# A minibinder against a hydrolase, change by change

Target hydrolase: MNNKKMLDFQTIAVDFDGTLCYSKWPELGQPNHALIEYLQEWKRNGNKLILWTCRAGEALSKAVEWCREQNLEFDAVNDNLPENAKA

Starting minibinder, 81 residues: SSNGLIKIIKKYDGIPFELDLIKDKGILDAVKEKKEPISYTRTVDGVEFEIIYEPISDDEVLVTIKKLKTGSESNMRIPIN

A model of the two together, with the target as the first chain:
């Protein structure tokens, strides 16, 4: 995909624990509905979203699946996008 | 940080500009409390940018990133609660 809309996108990196999910590690908790709705709108506008979290392994997989259940999917997890790197 | 966002990344003429919202937490808190805009400048790879945070409601700040040489800019609303 290489239309003008893709070239004008912005990227936000967001944390999970205490940010998207009011978790009590390792347990999941209440969603931060306001932030999740903002990020859903962010993605609907053609922008990108990175999850940047200290979770690893199974705990990370569960956090990502939890977000998917909230209709929130990430373009990268604990990684930058190739589009954001220098030439 | 008060909004939970970590950073914003945008390319300007092939240069990835990263705005670190964790480092700017104090500025965001001040904008929210004082209800006044705050701006500063940064140079990235020889390119000068102005970053402007403007209060637009009790719950949102408008972030503007302007490339000073050309006046080219982008903005977005970010939550602050």
């Amino acid at each position: 995909m290489n239309n003008k809309k893709m070239l004008d996108f912005q990227t936000i990196a967001v944390d999970f624990d205490g940010t998207l999910c009011y978790s009590k590690w390792p347990e999941l908790g209440q969603p931060n509905h306001a932030l999740i709705e903002y990020l859903q709108e962010w993605k609907r506008n053609g922008n990108k979203l990175i999850l940047w979290t200290c979770r690893a392994g199974e705990a990370l997989s569960k956090a990502v699946e939890w977000c998917r259940e909230q209709n929130l999917e990430f373009d990268a997890v604990n990684d930058n996008l190739p589009e954001n790197a220098k030439a | 940080s008060s909004n939970g966002l970590i950073k914003i990344i945008k390319k300007y003429d092939g240069i990835p500009f990263e705005l670190d919202l964790i480092k700017d937490k104090g500025i965001l808190d001040a904008v929210k409390e004082k209800k006044e805009p705050i701006s500063y400048t940064r140079t990235v790879d020889g390119v000068e940018f102005e970053i402007i945070y403007e209060p637009i409601s009790d719950d949102e700040v408008l972030v503007t990133i302007k490339k000073l040489k050309t006046g080219s800019e982008s903005n977005m609303r970010i939550p602050i609660n």

The binder's first strand pairs with a target strand through backbone hydrogen bonds to target T11 and A13. Its sixth strand meets a target helix at Y38 and W42, while other binder residues reach the target loop from E83 to K86. All structures and binding outcomes here are computed, not measured.

Each mutant is built from and compared with the current lead, initially the starting design. Residues belong to the binder unless marked as the target's.

## The paired strand

What does I8→N do in the first strand?

Prediction: Computed affinity decreases sharply. I8 only grazes target Q10, T11 and I12, yet the mutant cannot be placed reliably. Isoleucine suits strands better than asparagine and may support the binder's own fold.

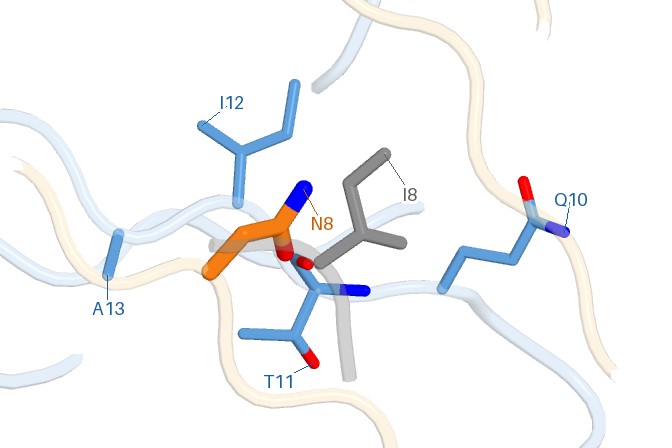
I8→N, with the old side chain gray, the new one orange and target Q10, T11, I12 and A13 blue. These views use one predicted model apiece and draw its polar contacts as dashes; the text goes by what most predictions agree on, which may be fewer bonds.

How does I6→V + I8→A + R77→L fare?

Prediction: It scores below the current lead. V6 keeps the backbone bond to target A13 but loses contact with target D15, which G4 now hydrogen-bonds. A8 remains marginal, and L77 preserves the backbone bond to target Y38. The smaller first-strand side chains may pack less well.

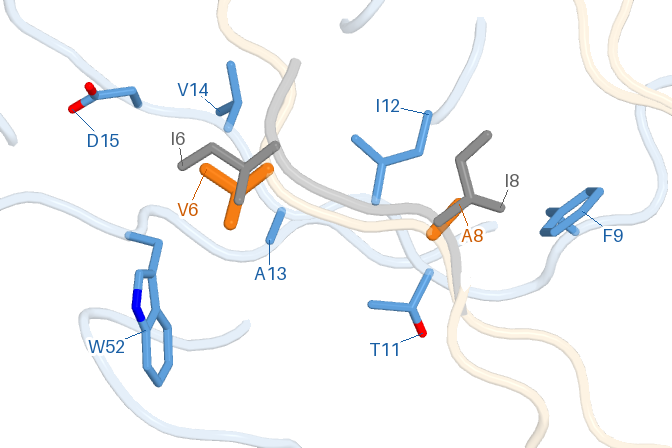
I6→V + I8→A near target I12, A13, V14, D15 and W52.

And the more polar pair I6→N + I8→H?

Prediction: Predicted binding is greatly reduced, with no dependable bound arrangement. I6 lies against target A13, V14, D15 and W52, a largely nonpolar patch that probably suits asparagine poorly, though H8 may share the blame.

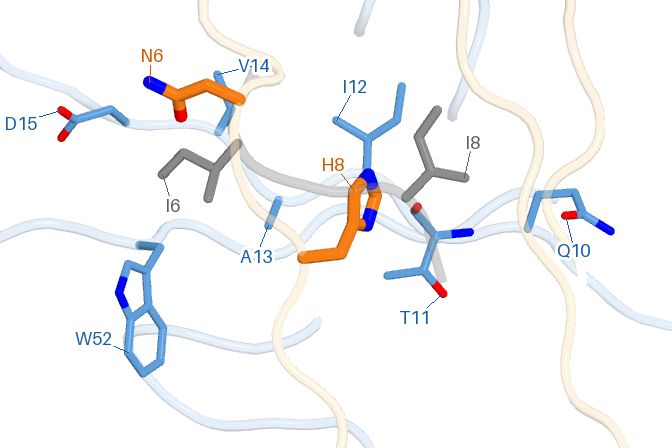
I6→N + I8→H beside target Q10 through D15 and W52.

What follows from I9→R + K11→R?

Prediction: The pair is computed to be very unfavorable, and its placement is uncertain. I9 rests against target T11 and N84, while K11 hydrogen-bonds to the backbone of target E83 and A85. Bulky, charged arginines may not fit between strand and loop.

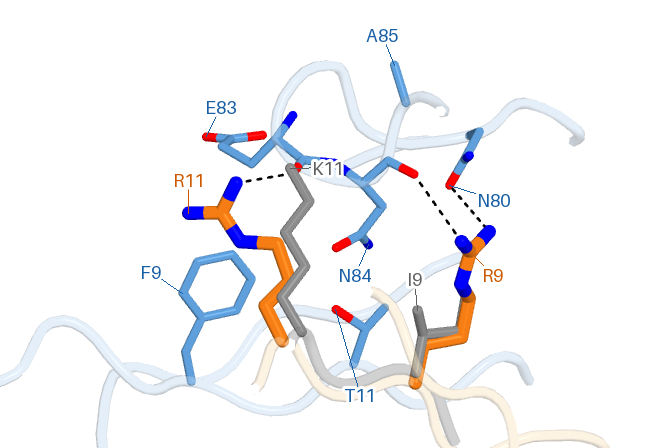
I9→R + K11→R near target T11, E83, N84 and A85.

Does K7→N matter?

Prediction: Modelled affinity decreases. K7 touches target A13 and pairs with its backbone, whereas the mutant has no reliable placement. Asparagine offers the same backbone groups but may hold the strand shape less readily.

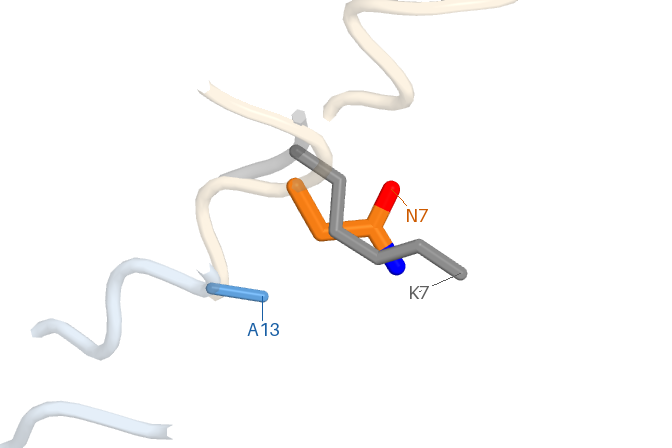
K7→N beside target A13.

## The strand and its flanks

What about K10→R + P16→D + P79→I, spread over three strands?

Prediction: This mutant scores far below the current lead, without a clear binding mode. The original residues touch target Q10, K86 and Y38, respectively. Replacing prolines could alter the backbone's shape, but no single change is isolated.

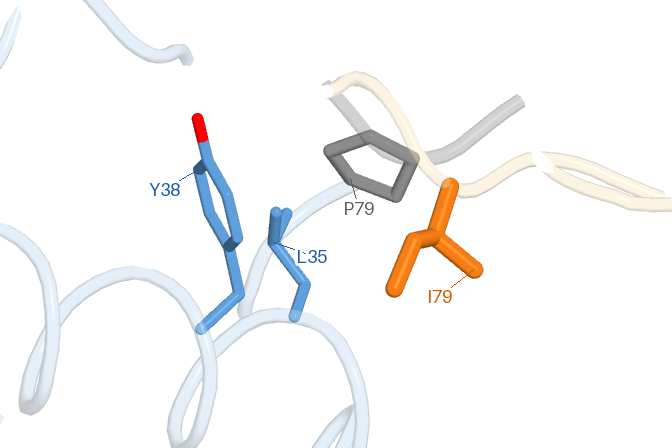
P79→I, overlaid on the earlier design's pose, near target L35 and Y38.

How does the target take L5→F + R77→K?

Prediction: Expected affinity decreases steeply, and no trustworthy complex emerges. R77 bonds to target Y38 through its backbone, as lysine also could. Suspicion therefore leans toward loop position 5, where a ring may crowd the spot leucine fills against target I12 and V14.

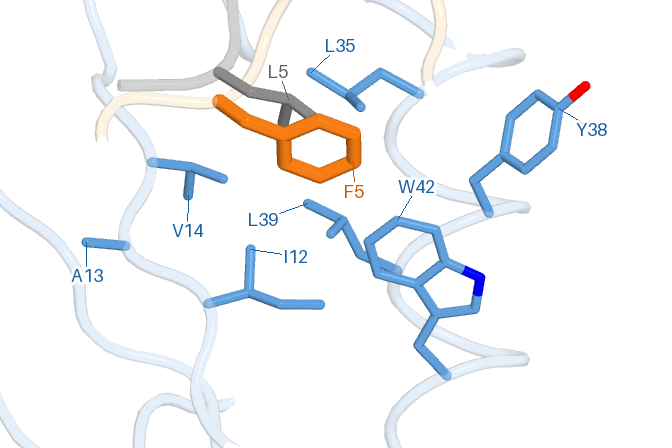
L5→F among target I12, V14, L35, Y38 and W42.

What happens with G4→I + I9→K?

Prediction: Computed binding is much reduced, leaving the interface unresolved. Loop residue G4 skims target V14, D15 and T19, and isoleucine may restrict its flexibility. Lysine meanwhile puts charge where I9 meets target T11 and N84.

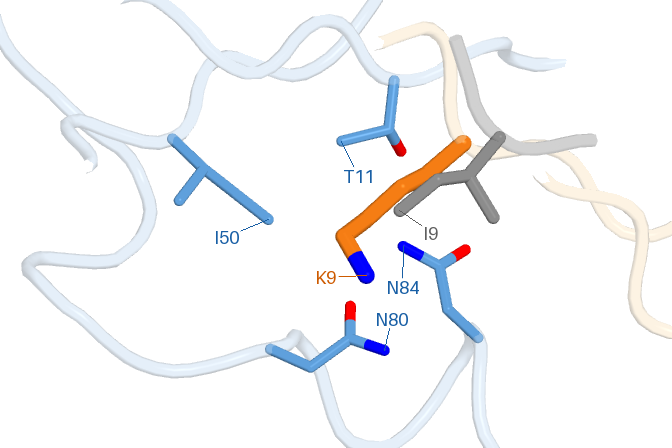
I9→K, overlaid on the earlier design's pose, near target T11, I50, N80 and N84.

Where does K7→Y + M76→Q land?

Prediction: It scores below the current lead. Y7 keeps the contacts with target A13, but Q76 retains only target W42, losing target Q10. K11 also loses much of its hold on the target loop. Either loss could contribute.

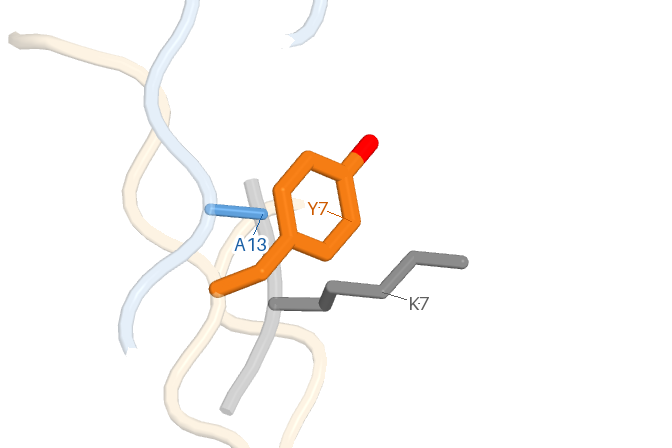
K7→Y beside target A13.

What if the combination is L5→Y + K7→Y?

Prediction: It is computed to be strongly unfavorable, with no settled placement. Since Y7 can preserve the pairing with target A13, the likelier difficulty is again a ring replacing L5 against target I12 and V14.

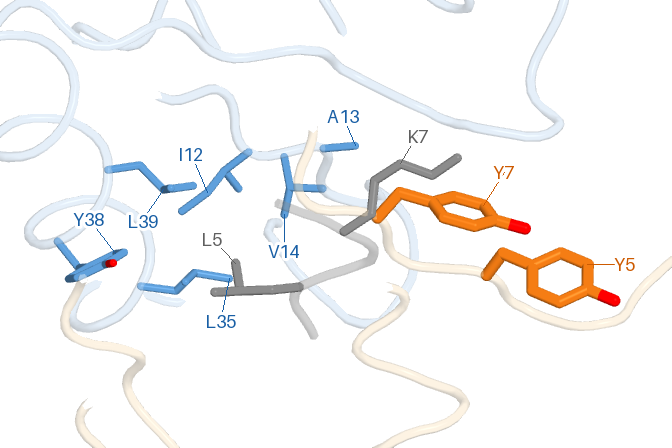
L5→Y + K7→Y, overlaid on the earlier design's pose, near target I12, A13, V14 and Y38.

And K7→R + I8→V + K11→V, all in the first strand?

Prediction: Predicted affinity decreases greatly, and the bound geometry is uncertain. Valine cannot make K11's side-chain hydrogen bonds to the target loop, but the changes beside target A13 and I12 may matter as much.

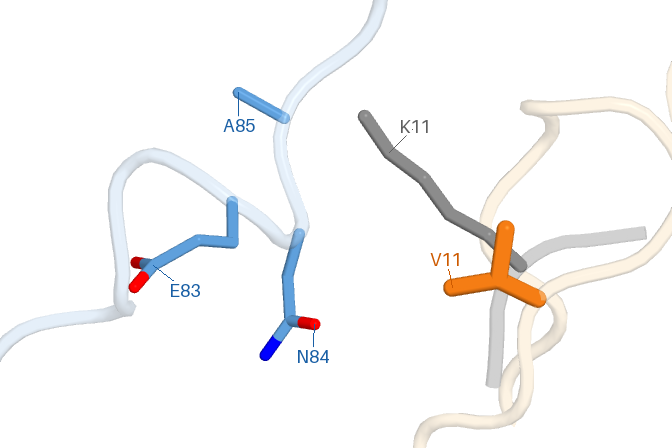
K11→V, overlaid on the earlier design's pose, near target E83, N84 and A85.

## The target's helix and loops

What comes of K11→E + M76→I?

Prediction: Predicted binding is improved, and this mutant becomes the current lead. E11 gives up lysine's contacts with the target loop, while I76 touches target Q10 and W42 just as methionine does. The contacts alone do not explain the gain.

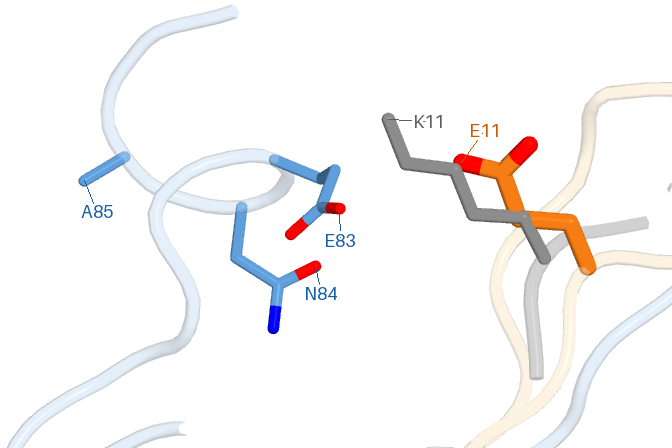
K11→E near target E83, N84 and A85.

From there, what does G4→I + I9→E + P79→R do?

Prediction: It scores far lower and cannot be positioned with confidence. In the current lead, G4 bonds to the backbone of target D15, I9 meets target T11, and P79 rests on target Y38. Added bulk at 4 or charge at the other positions could disturb these contacts.

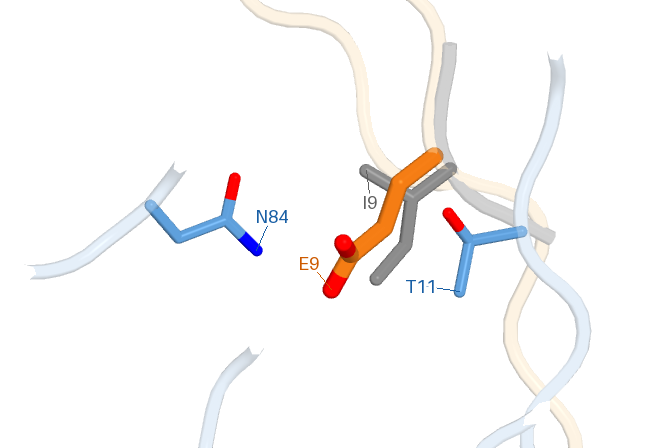
I9→E, overlaid on the earlier design's pose, near target T11 and N84.

What does the reversal I76→M show?

Prediction: Modelled affinity decreases sharply, and the contacts with target Q10 and W42 give way to an uncertain complex. Isoleucine therefore matters, at least alongside E11. Its branched, less flexible side chain may steady the sixth strand.

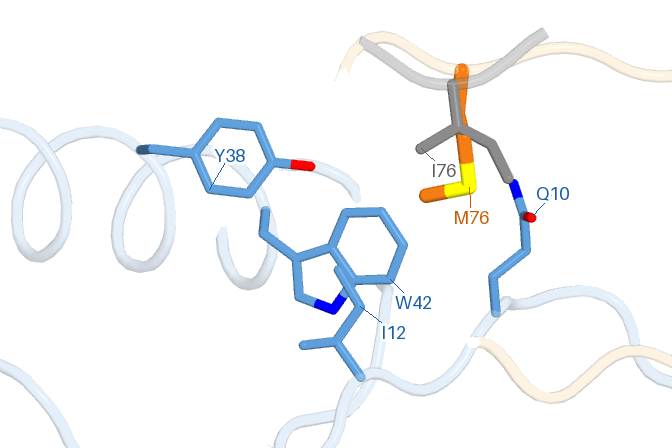
I76→M among target Q10, I12, Y38 and W42.

How about K10→L in the first strand?

Prediction: The change is computed to be highly unfavorable. In the current lead, K10 forms a salt bridge with target D8 and leans on target Q10. Leucine touches target L7 instead, apparently a poor exchange for the charge pair.

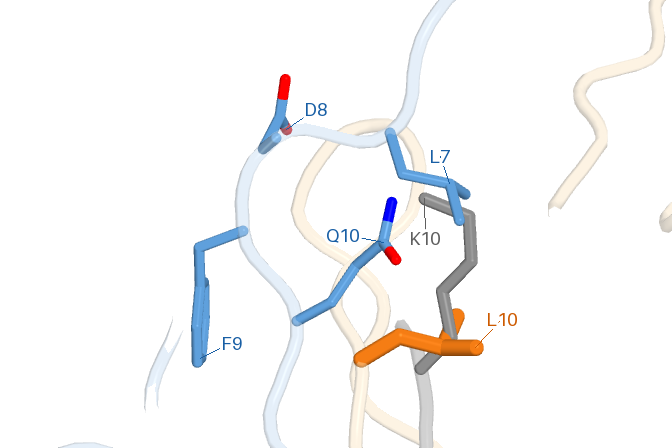
K10→L near target L7, D8, F9 and Q10.

What is the effect of S2→N + E11→M + Y12→I?

Prediction: Predicted affinity increases, and all three changes carry forward. Unlike E11, M11 settles against target N84. Position 2 stays off the target, and position 12 loses a faint contact with target Q10. Elsewhere, K10 gains a hydrogen bond to the backbone of target F9, and D45 a salt bridge with target K86, so the benefit may be partly indirect.

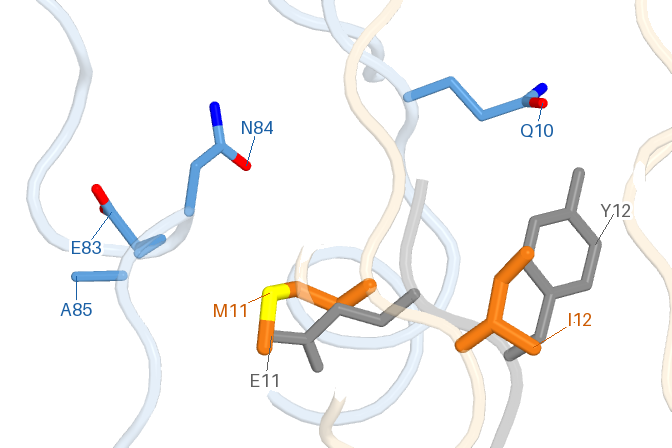
E11→M + Y12→I near target Q10, E83, N84 and A85.

How do two histidines, K10→H + I76→H, compare?

Prediction: Expected binding is greatly reduced. H10 loses the bond to target F9 and only brushes target Q10, while H76 keeps target W42 but not Q10. M11 leaves target N84, and new contacts by I8, M11 and P16 apparently cannot compensate. Histidine probably lacks both lysine's reach and isoleucine's nonpolar fit.

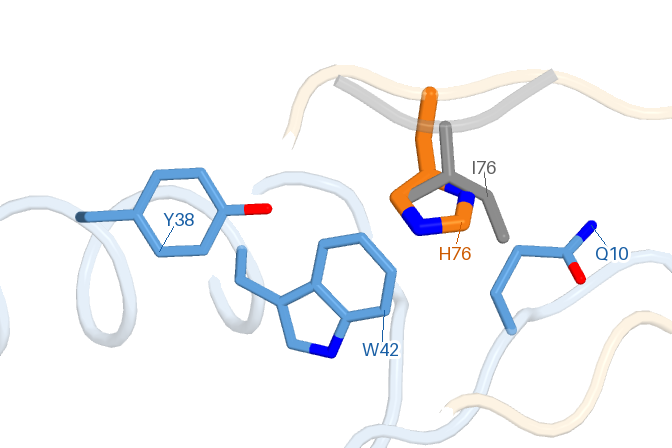
I76→H near target Q10, Y38 and W42.

## The binder's strands, off and on the interface

What does V63→I do in the fifth strand?

Prediction: It scores above the current lead and replaces it. Neither residue has a lasting target contact, and a hydrogen bond from S74 to target Q10 disappears. The contacts offer no explanation, though the extra carbon may improve packing within the binder.

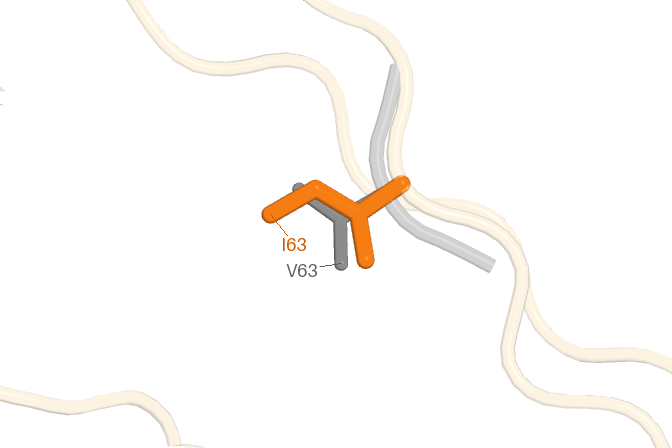
V63→I, with no target residue close enough to be drawn.

And I6→T in the first strand?

Prediction: Computed affinity decreases markedly, with no reliable complex. Threonine keeps isoleucine's branching but is smaller and polar, which suggests that the patch around target V14 and W52 needs nonpolar bulk.

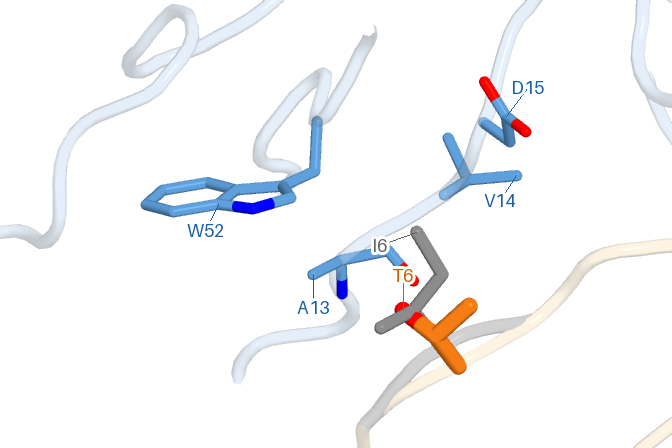
I6→T, overlaid on the earlier design's pose, near target A13, V14, D15 and W52.

## The whole interface

The best design carries S2→N + K11→M + Y12→I + V63→I + M76→I. It scores far above the start, and its interface is predicted with confidence.

Its sequence: SNNGLIKIIKMIDGIPFELDLIKDKGILDAVKEKKEPISYTRTVDGVEFEIIYEPISDDEVLITIKKLKTGSESNIRIPIN

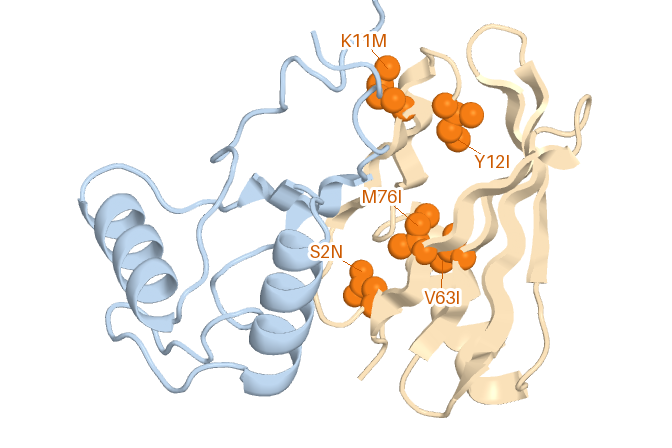
The final complex, with the target pale blue, the binder pale orange and side chains that differ from the start as orange spheres.

What, then, does this target want? The predictions favor a strand whose positions 6, 7 and 9 pair with the backbone of target A13 and T11. Around that pairing they favor aliphatic side chains: L5 against target I12 and V14, I6 against target V14 and W52, and I9 and M11 against target N84. Lysine at 10 supplies a positive charge for target D8, and isoleucine suits position 76 beside target Q10 and W42. R77 and P79 meet target Y38, while P16 and D45 meet target K86, though none of these four is tested alone. Isoleucine is also favored at 8 and 63, perhaps to support the fold.

The predictions argue against small polar residues at 6 and 8, asparagine at 7 and leucine at 10. Rings at 5, charges at 9 and polar residues at 76 also look best avoided, although that evidence comes only from combined changes.